User: The target is a bacterial GIY-YIG nuclease family protein.

Target sequence: MSTQVKIGDRTFSCVKLSEANFKDIAAVYVILCVEKGGSWTVLDVGQSGEVGTRINSHDRQSCWESNCTNKNIWVCVYPMPSSQYSKDDRTQFESFLRKKYNPPCGER

Starting antibody Fv: VH: EVQLVESGGGLVQPGGSLRLSCATSGYTYRLNSMHWVRQAPGKGLEWVASINLVYGEINYNQRFKGRFTISLDKSKRTAYLQMNSLRAEDTAVYYCASQAKDGLEYWGQGTLVTVSS VL: DIQMTQSPSSLSASVGDRVTITCRASQSVILFDENLLHWYQQKPGKAPKVLISYASSLQSGVPSRFSGSGSGTDFTLTISSLQPEDFATYYCQHFGISTYTFGQGTKVEIK

Co-folded model of the target and the binder:
Amino acid sequence: MSTQVKIGDRTFSCVKLSEANFKDIAAVYVILCVEKGGSWTVLDVGQSGEVGTRINSHDRQSCWESNCTNKNIWVCVYPMPSSQYSKDDRTQFESFLRKKYNPPCGER
Amino acid sequence: EVQLVESGGGLVQPGGSLRLSCATSGYTYRLNSMHWVRQAPGKGLEWVASINLVYGEINYNQRFKGRFTISLDKSKRTAYLQMNSLRAEDTAVYYCASQAKDGLEYWGQGTLVTVSS
Amino acid sequence: DIQMTQSPSSLSASVGDRVTITCRASQSVILFDENLLHWYQQKPGKAPKVLISYASSLQSGVPSRFSGSGSGTDFTLTISSLQPEDFATYYCQHFGISTYTFGQGTKVEIK
């Protein structure tokens, strides 16, 4: 089931990692560890022109799981279609979010 | 054990200002948020403001629109509520409360604010 | 913002009675597949205490005669056999991310 979450200054659409089935669209994504009661921490931030494919990558998931002991991991997506945004726009937003939340996973 | 102690309440004239303090003690690194909640005499609980202790996000009950400001001094383990442009209807007991996991689990004793000529 | 409406505003009951209090939210309180709804008990002159979290989870040290049920917008607090120490005011609260609205309260009095 999808939920809307404000992350930074934008509203993201979030689903459980186990239920994620995103189309390959251009987007910024945020990986959350969600505690009971809706408190969350940011595990990872990224961007992709094909977010569905990117989320299914195994090279990141082990870091997410090791940093979220309750295993309640959610994927949040903010679409940034190429008709309106460049890759540079996505990269700038990704960098802003990474600086704001300092996630334990992903590139620095 | 987490303990919360409010101070700074008292009598103030309409239009005046008052700053409430909430000193915390005990093992506070597990707290997720700090809140101010008030209760007018004979009335129910009303949430005033919160601060997220993980990322520092602040939220206000829109009813108090710009008159109240929550802040935190981590070095003193103290949260504050700055109340400006006070009105008679702000007369209440003001509680600080904190969330560890499951709602507002820890509460102070409350401090009375009376706004009267 | 979500409004929380409790019913009834007050009730009178005898020791041993089954007491039911309802709480209705103006929109769903579900976030991340969890009901962000808590129940509090407040006795005169005291700060509130959490009884039930996430609609149905009984807090440690709370007697098993207290139970909570419901999901989405409609929630119920039940006291299966009222005891003298249960005469108090009860509040539901939506414990969201940006707003933390209390219901108006339900006062439970001795008949």

All structures and binding effects here are computed predictions, not experimental measurements.

The first trial puts asparagine in place of light Leu31 (numbering each chain sequentially), which rests against target Thr3. What's your call: keep, cut or indifferent?

Model: Keep; predicted binding improves, and this becomes the template, the best design so far. Asparagine still touches Thr3, and neighbouring light Phe32 gains a backbone hydrogen bond to it, perhaps because the loop settles more favorably.

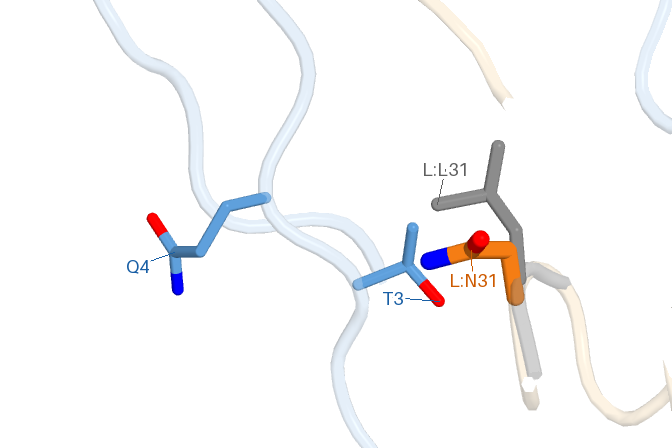
Asparagine in place of light Leu31 beside target Thr3 and Gln4, with the old side chain gray, the new orange and target residues blue. In every panel, a dashed line is a polar contact in that particular model; the text follows the consensus of the predictions, so the two can differ.

User: Next is aspartate in place of heavy Glu57, which hydrogen-bonds to target Tyr101. Does that make a weaker binder?

Model: Not weaker; predicted stronger, in fact, so it joins the template. Aspartate keeps that bond and adds a salt bridge to target Lys100, while heavy Asn59 gains a hydrogen bond to target Lys6. The shorter side chain probably positions the charge better.

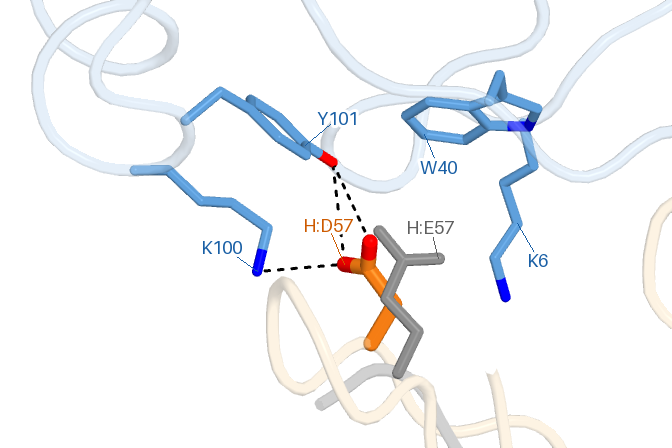
Aspartate in place of heavy Glu57, with target Lys6, Lys100 and Tyr101.

User: Now lysine in place of heavy Asn32, with asparagine in place of heavy Gln99. Both old residues hydrogen-bond to target Ser39. Stronger or weaker?

Model: Stronger, as modelled, and both enter the template. Lysine lies against Ser39 and forms a salt bridge with target Glu35, while asparagine only grazes Ser39. The charge pair may outweigh the lost hydrogen bonds, though neither substitution is tested alone.

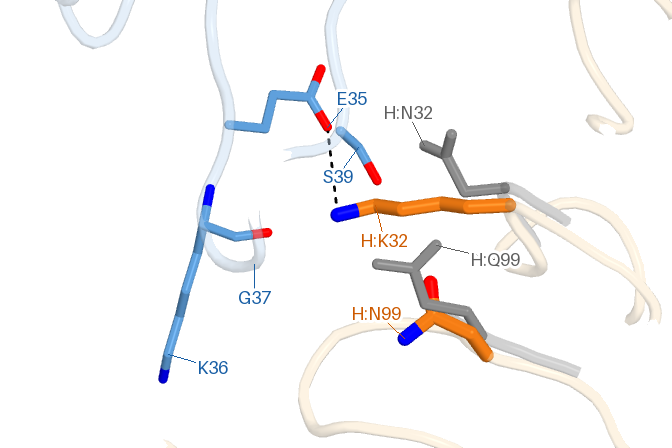
Lysine in place of heavy Asn32 and asparagine in place of heavy Gln99, near target Glu35 and Ser39.

User: Take phenylalanine in place of heavy Tyr55, with asparagine in place of light Ile97. The tyrosine contacts target Trp40, Thr41, Val42 and Tyr101 and hydrogen-bonds to Val42's backbone; the isoleucine touches target Val5. Does this strengthen, weaken or preserve binding?

Model: Weakens, by this estimate, so the template stands. Phenylalanine loses the Val42 contact and bond. Asparagine keeps Val5 and bonds to target Gln4's backbone, while light Phe32 stops packing against target Thr3. The missing hydroxyl is a plausible cause, but the pairing leaves that open.

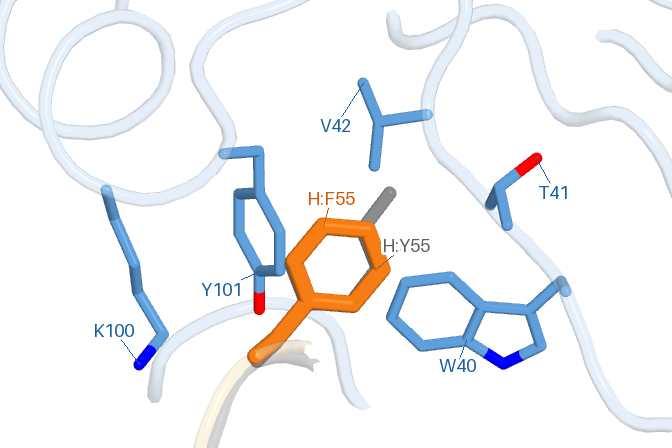
Phenylalanine in place of heavy Tyr55, with target Trp40, Thr41, Val42 and Tyr101.

User: Is glycine in place of light Ser98, which just brushes target Lys6, a gain-of-affinity substitution?

Model: No, predicted affinity is about unchanged, and the template keeps serine. Glycine makes no lasting contact, while light Ile97 picks up target Gly38. The serine side chain seems to contribute little.

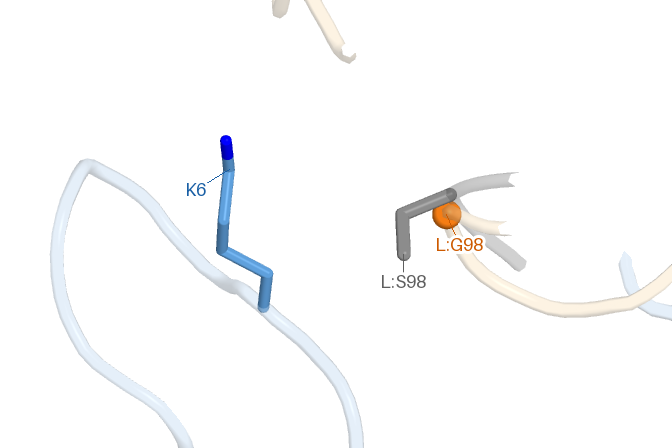
Glycine in place of light Ser98, near target Lys6.

User: Consider tyrosine in place of heavy Asp102, which has no stable target contact, and tyrosine in place of light Asn31, which touches target Thr3. Keep, cut or indifferent?

Model: Cut; computed binding worsens. Heavy Tyr102 finds no steady partner, while light Tyr31 reaches target Thr3, Val5 and Gly38. These broader contacts don't explain the decline, and either substitution could be responsible.

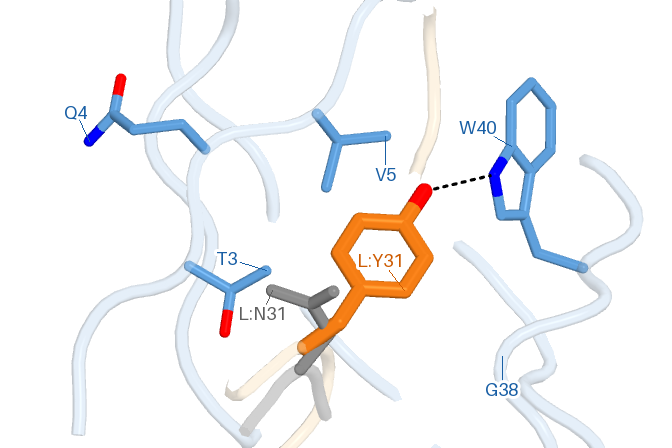
Tyrosine in place of light Asn31, with target Thr3, Val5 and Gly38.

User: I wonder whether tryptophan in place of light Ile97, which sits against target Val5, makes a weaker binder.

Model: Yes, a weaker one is predicted, so it is dropped. Tryptophan leaves Val5 for target Gly38 and Ser39, and heavy Lys32 switches from packing against Ser39 to hydrogen-bonding with it. The ring may be too bulky for the space beside Val5.

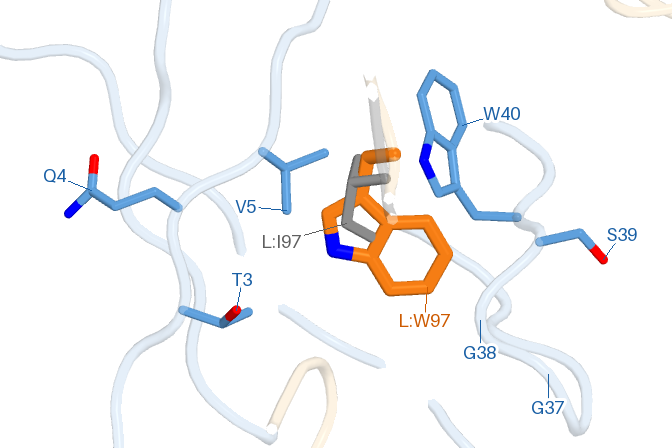
Tryptophan in place of light Ile97, with target Val5, Gly38 and Ser39.

User: Heavy Asp57 has a salt bridge to target Lys100 and a hydrogen bond to Tyr101. Pick the word for glycine in its place: stronger or weaker?

Model: Far weaker, by prediction, so aspartate stays. No reliable bound arrangement emerges. Removing the carboxylate presumably costs both interactions, and glycine may also loosen the loop.

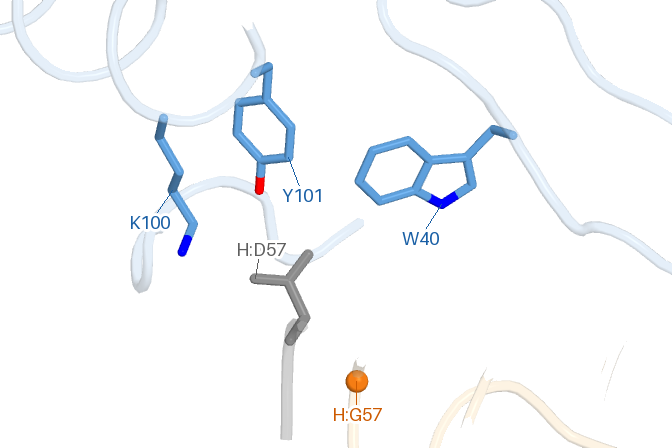
Glycine in place of heavy Asp57, with target Trp40, Lys100 and Tyr101.

User: Light Phe32 nestles among target Thr3, Val5, Leu32, Val34, Gly38, Trp40 and Trp74, its backbone bonded to Thr3. Does isoleucine in its place strengthen, weaken or preserve binding?

Model: Weakens it greatly, by this estimate, and the template is unchanged. The antibody cannot be placed with confidence. Isoleucine is hydrophobic too, but its smaller, branched shape probably cannot fill this patch as a flat ring does.

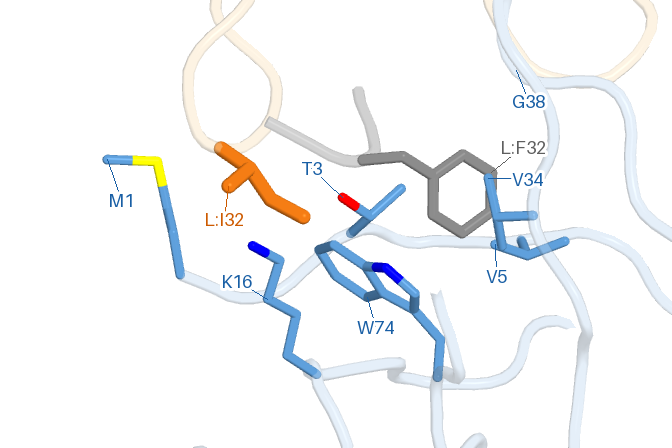
Isoleucine in place of light Phe32, laid onto the template's pose beside target Thr3, Val5, Val34 and Trp74.

User: Is proline in place of light Phe32, in that same hydrophobic patch, a gain-of-affinity substitution?

Model: No, it sharply reduces predicted affinity and is discarded. Again the binding geometry is uncertain. Proline lacks both the aromatic ring and a backbone amide hydrogen, and its rigidity may distort the loop.

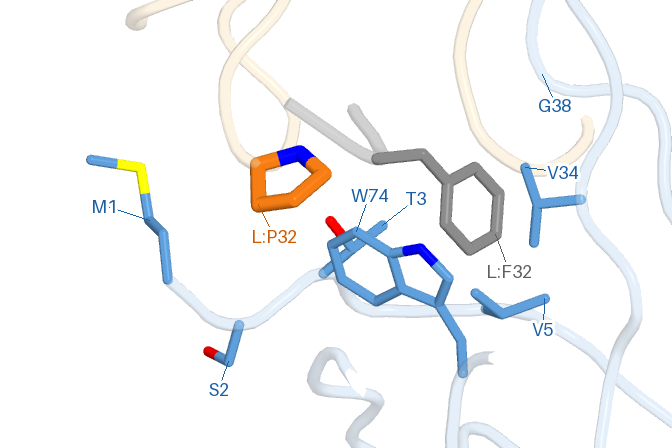
Proline in place of light Phe32, laid onto the template's pose beside target Thr3, Val5 and Trp74.

User: Now leucine in place of heavy Lys32, which pairs with target Glu35 and touches Ser39, plus leucine in place of light Phe32 in its hydrophobic patch. Keep, cut or indifferent?

Model: Cut; modelled binding is much worse, and the antibody sits differently. Heavy Leu32 meets target Thr11 and Pro79, with no salt bridge. Light Leu32 retains much of the patch and makes a backbone hydrogen bond to target Trp40, but loses target Leu32, Gly38 and the Thr3 bond. Losing the charge, the ring or both could be the cause.

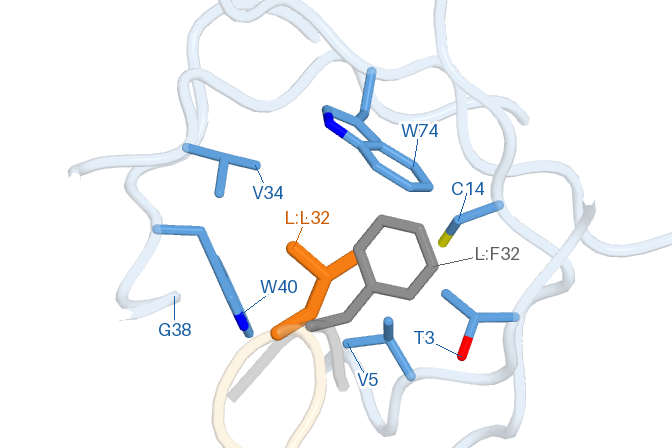
Leucine in place of light Phe32 near target Val5, Trp40 and Trp74, with the old binder laid onto the new pose.

User: What about aspartate in place of light Asn31, beside target Thr3, together with serine in place of light Phe32, in the same patch? A weaker binder?

Model: Yes, far weaker in the prediction, so neither is kept. The antibody shifts: aspartate forms a salt bridge with target Lys16, and both new residues hydrogen-bond to target Asn72. These polar contacts apparently cannot replace the lost hydrophobic packing, though the substitutions' effects aren't separated.

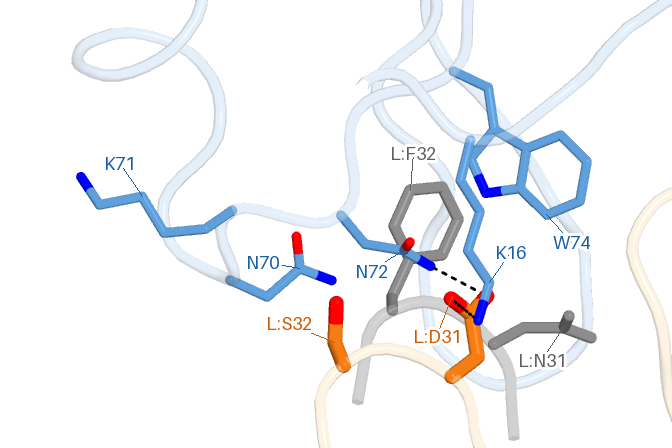
Serine in place of light Phe32 and aspartate in place of light Asn31 near target Lys16 and Asn72, with the old binder laid onto the new pose.

User: This trial has lysine in place of heavy Val54, which makes no consistent target contact, and threonine in place of light Ile97, which touches target Val5. Stronger or weaker?

Model: Stronger, as computed, and both join the template. Lysine reaches target Thr41, while threonine keeps Val5 and hydrogen-bonds to target Gln4's backbone. Either could help; asparagine made that same bond in a pair that fared worse, so the bond alone guarantees nothing.

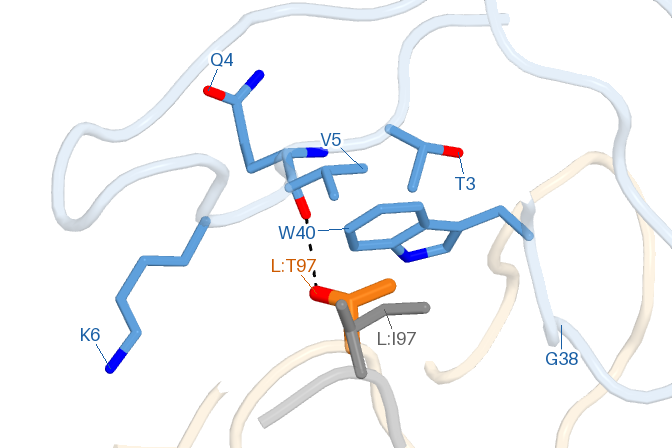
Threonine in place of light Ile97, with target Gln4 and Val5.

User: Next come tyrosine in place of heavy Asp57, the partner of target Lys100 and Tyr101, and serine in place of light Glu34, which forms a salt bridge with target Lys36 and bonds to Gly37's backbone. Is binding strengthened, weakened or preserved?

Model: Greatly weakened, by this estimate, so the template holds. There is no trustworthy pose to read contacts from. Each substitution removes an acid facing a target lysine, which may explain the loss.

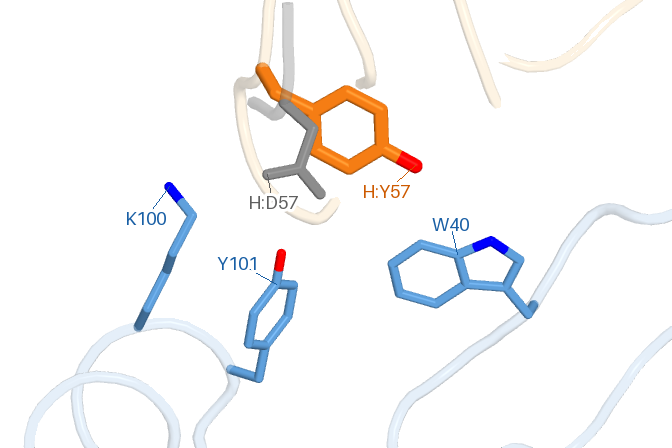
Tyrosine in place of heavy Asp57, with target Trp40, Lys100 and Tyr101.

User: Heavy Tyr55 lies against target Trp40, Thr41, Val42 and Tyr101, bonding to Val42's backbone and, through its own backbone, to Lys100. Does lysine in its place gain affinity?

Model: No, expected affinity falls steeply, and tyrosine stays. Lysine bonds to target Trp40's backbone in a shifted pose, where heavy Asp57 loses its salt bridge and heavy Lys54 leaves Thr41. The aromatic side chain probably helps seat this whole loop.

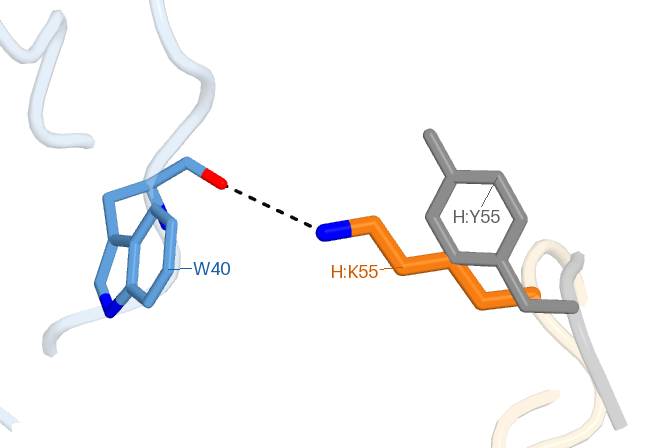
Lysine in place of heavy Tyr55 near target Trp40, with the old binder laid onto the new pose.

User: Give me a call on threonine in place of heavy Asp57, which engages target Lys100 and Tyr101: keep, cut or indifferent?

Model: Cut; predicted binding is far worse. Threonine holds no steady contact, and heavy Tyr55 loses its packing against target Val42. Light Asp33 gains a salt bridge to target Lys16, apparently without compensating. A small polar group seems no substitute for the negative charge.

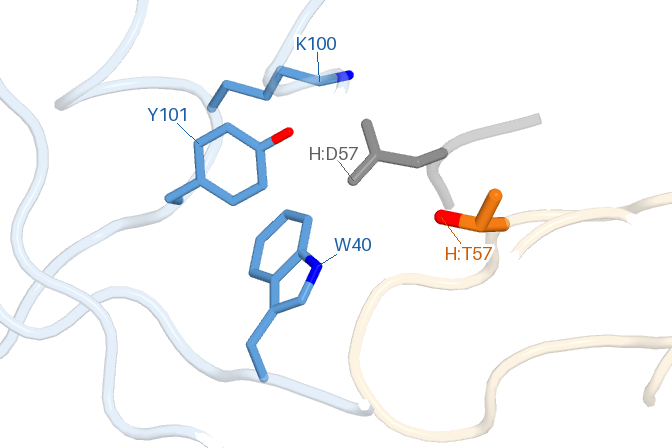
Threonine in place of heavy Asp57, with target Trp40, Lys100 and Tyr101.

User: Does phenylalanine in place of light Tyr54, which leans on target Lys36 and Gly37, make a weaker binder?

Model: Not weaker, just about equivalent as modelled, and the template keeps tyrosine. Phenylalanine preserves both contacts, suggesting the hydroxyl is dispensable here.

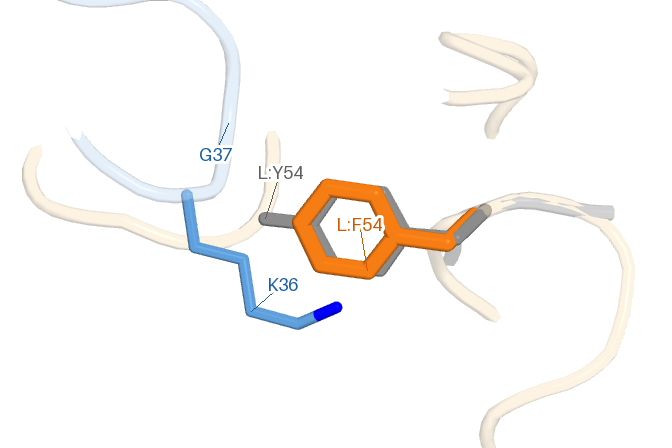
Phenylalanine in place of light Tyr54, with target Lys36 and Gly37.

User: Which design is best overall?

Model: The current template, with heavy Lys32, Lys54, Asp57 and Asn99 and light Asn31 and Thr97. It is predicted to bind far better than the start, with a confidently modelled interface.

Its sequence: VH: EVQLVESGGGLVQPGGSLRLSCATSGYTYRLKSMHWVRQAPGKGLEWVASINLKYGDINYNQRFKGRFTISLDKSKRTAYLQMNSLRAEDTAVYYCASNAKDGLEYWGQGTLVTVSS VL: DIQMTQSPSSLSASVGDRVTITCRASQSVINFDENLLHWYQQKPGKAPKVLISYASSLQSGVPSRFSGSGSGTDFTLTISSLQPEDFATYYCQHFGTSTYTFGQGTKVEIK

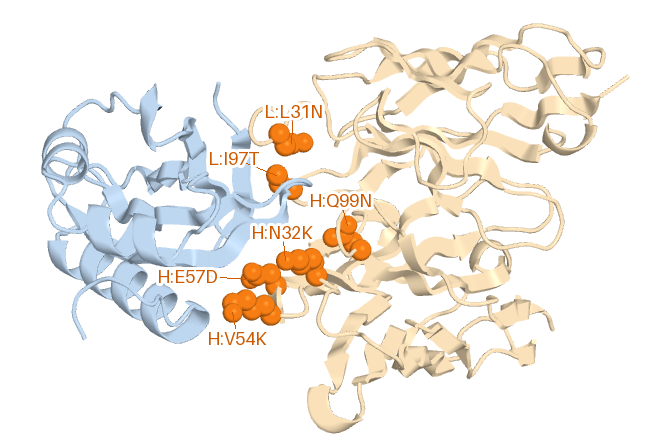
The final complex, with the target pale blue, the binder pale orange and side chains that differ from the start as orange spheres.

User: What does this target want from a binder?

Model: The predictions favor three anchors: phenylalanine at light 32 for the hydrophobic patch around target Val5, Trp40 and Trp74; tyrosine at heavy 55 against target Trp40 to Val42; and a short acid at heavy 57 for target Lys100 and Tyr101.

Around these, they favor asparagine at light 31. Lysine at heavy 32 facing target Glu35, lysine at heavy 54, threonine at light 97 and glutamate at light 34 facing target Lys36 also look suitable, though only on evidence from paired substitutions. Light 98 tolerates glycine, and light 54 phenylalanine.

They disfavor a bulky ring at light 97 and, above all, removing the charge at heavy 57 or the aromatic ring at heavy 55 or light 32.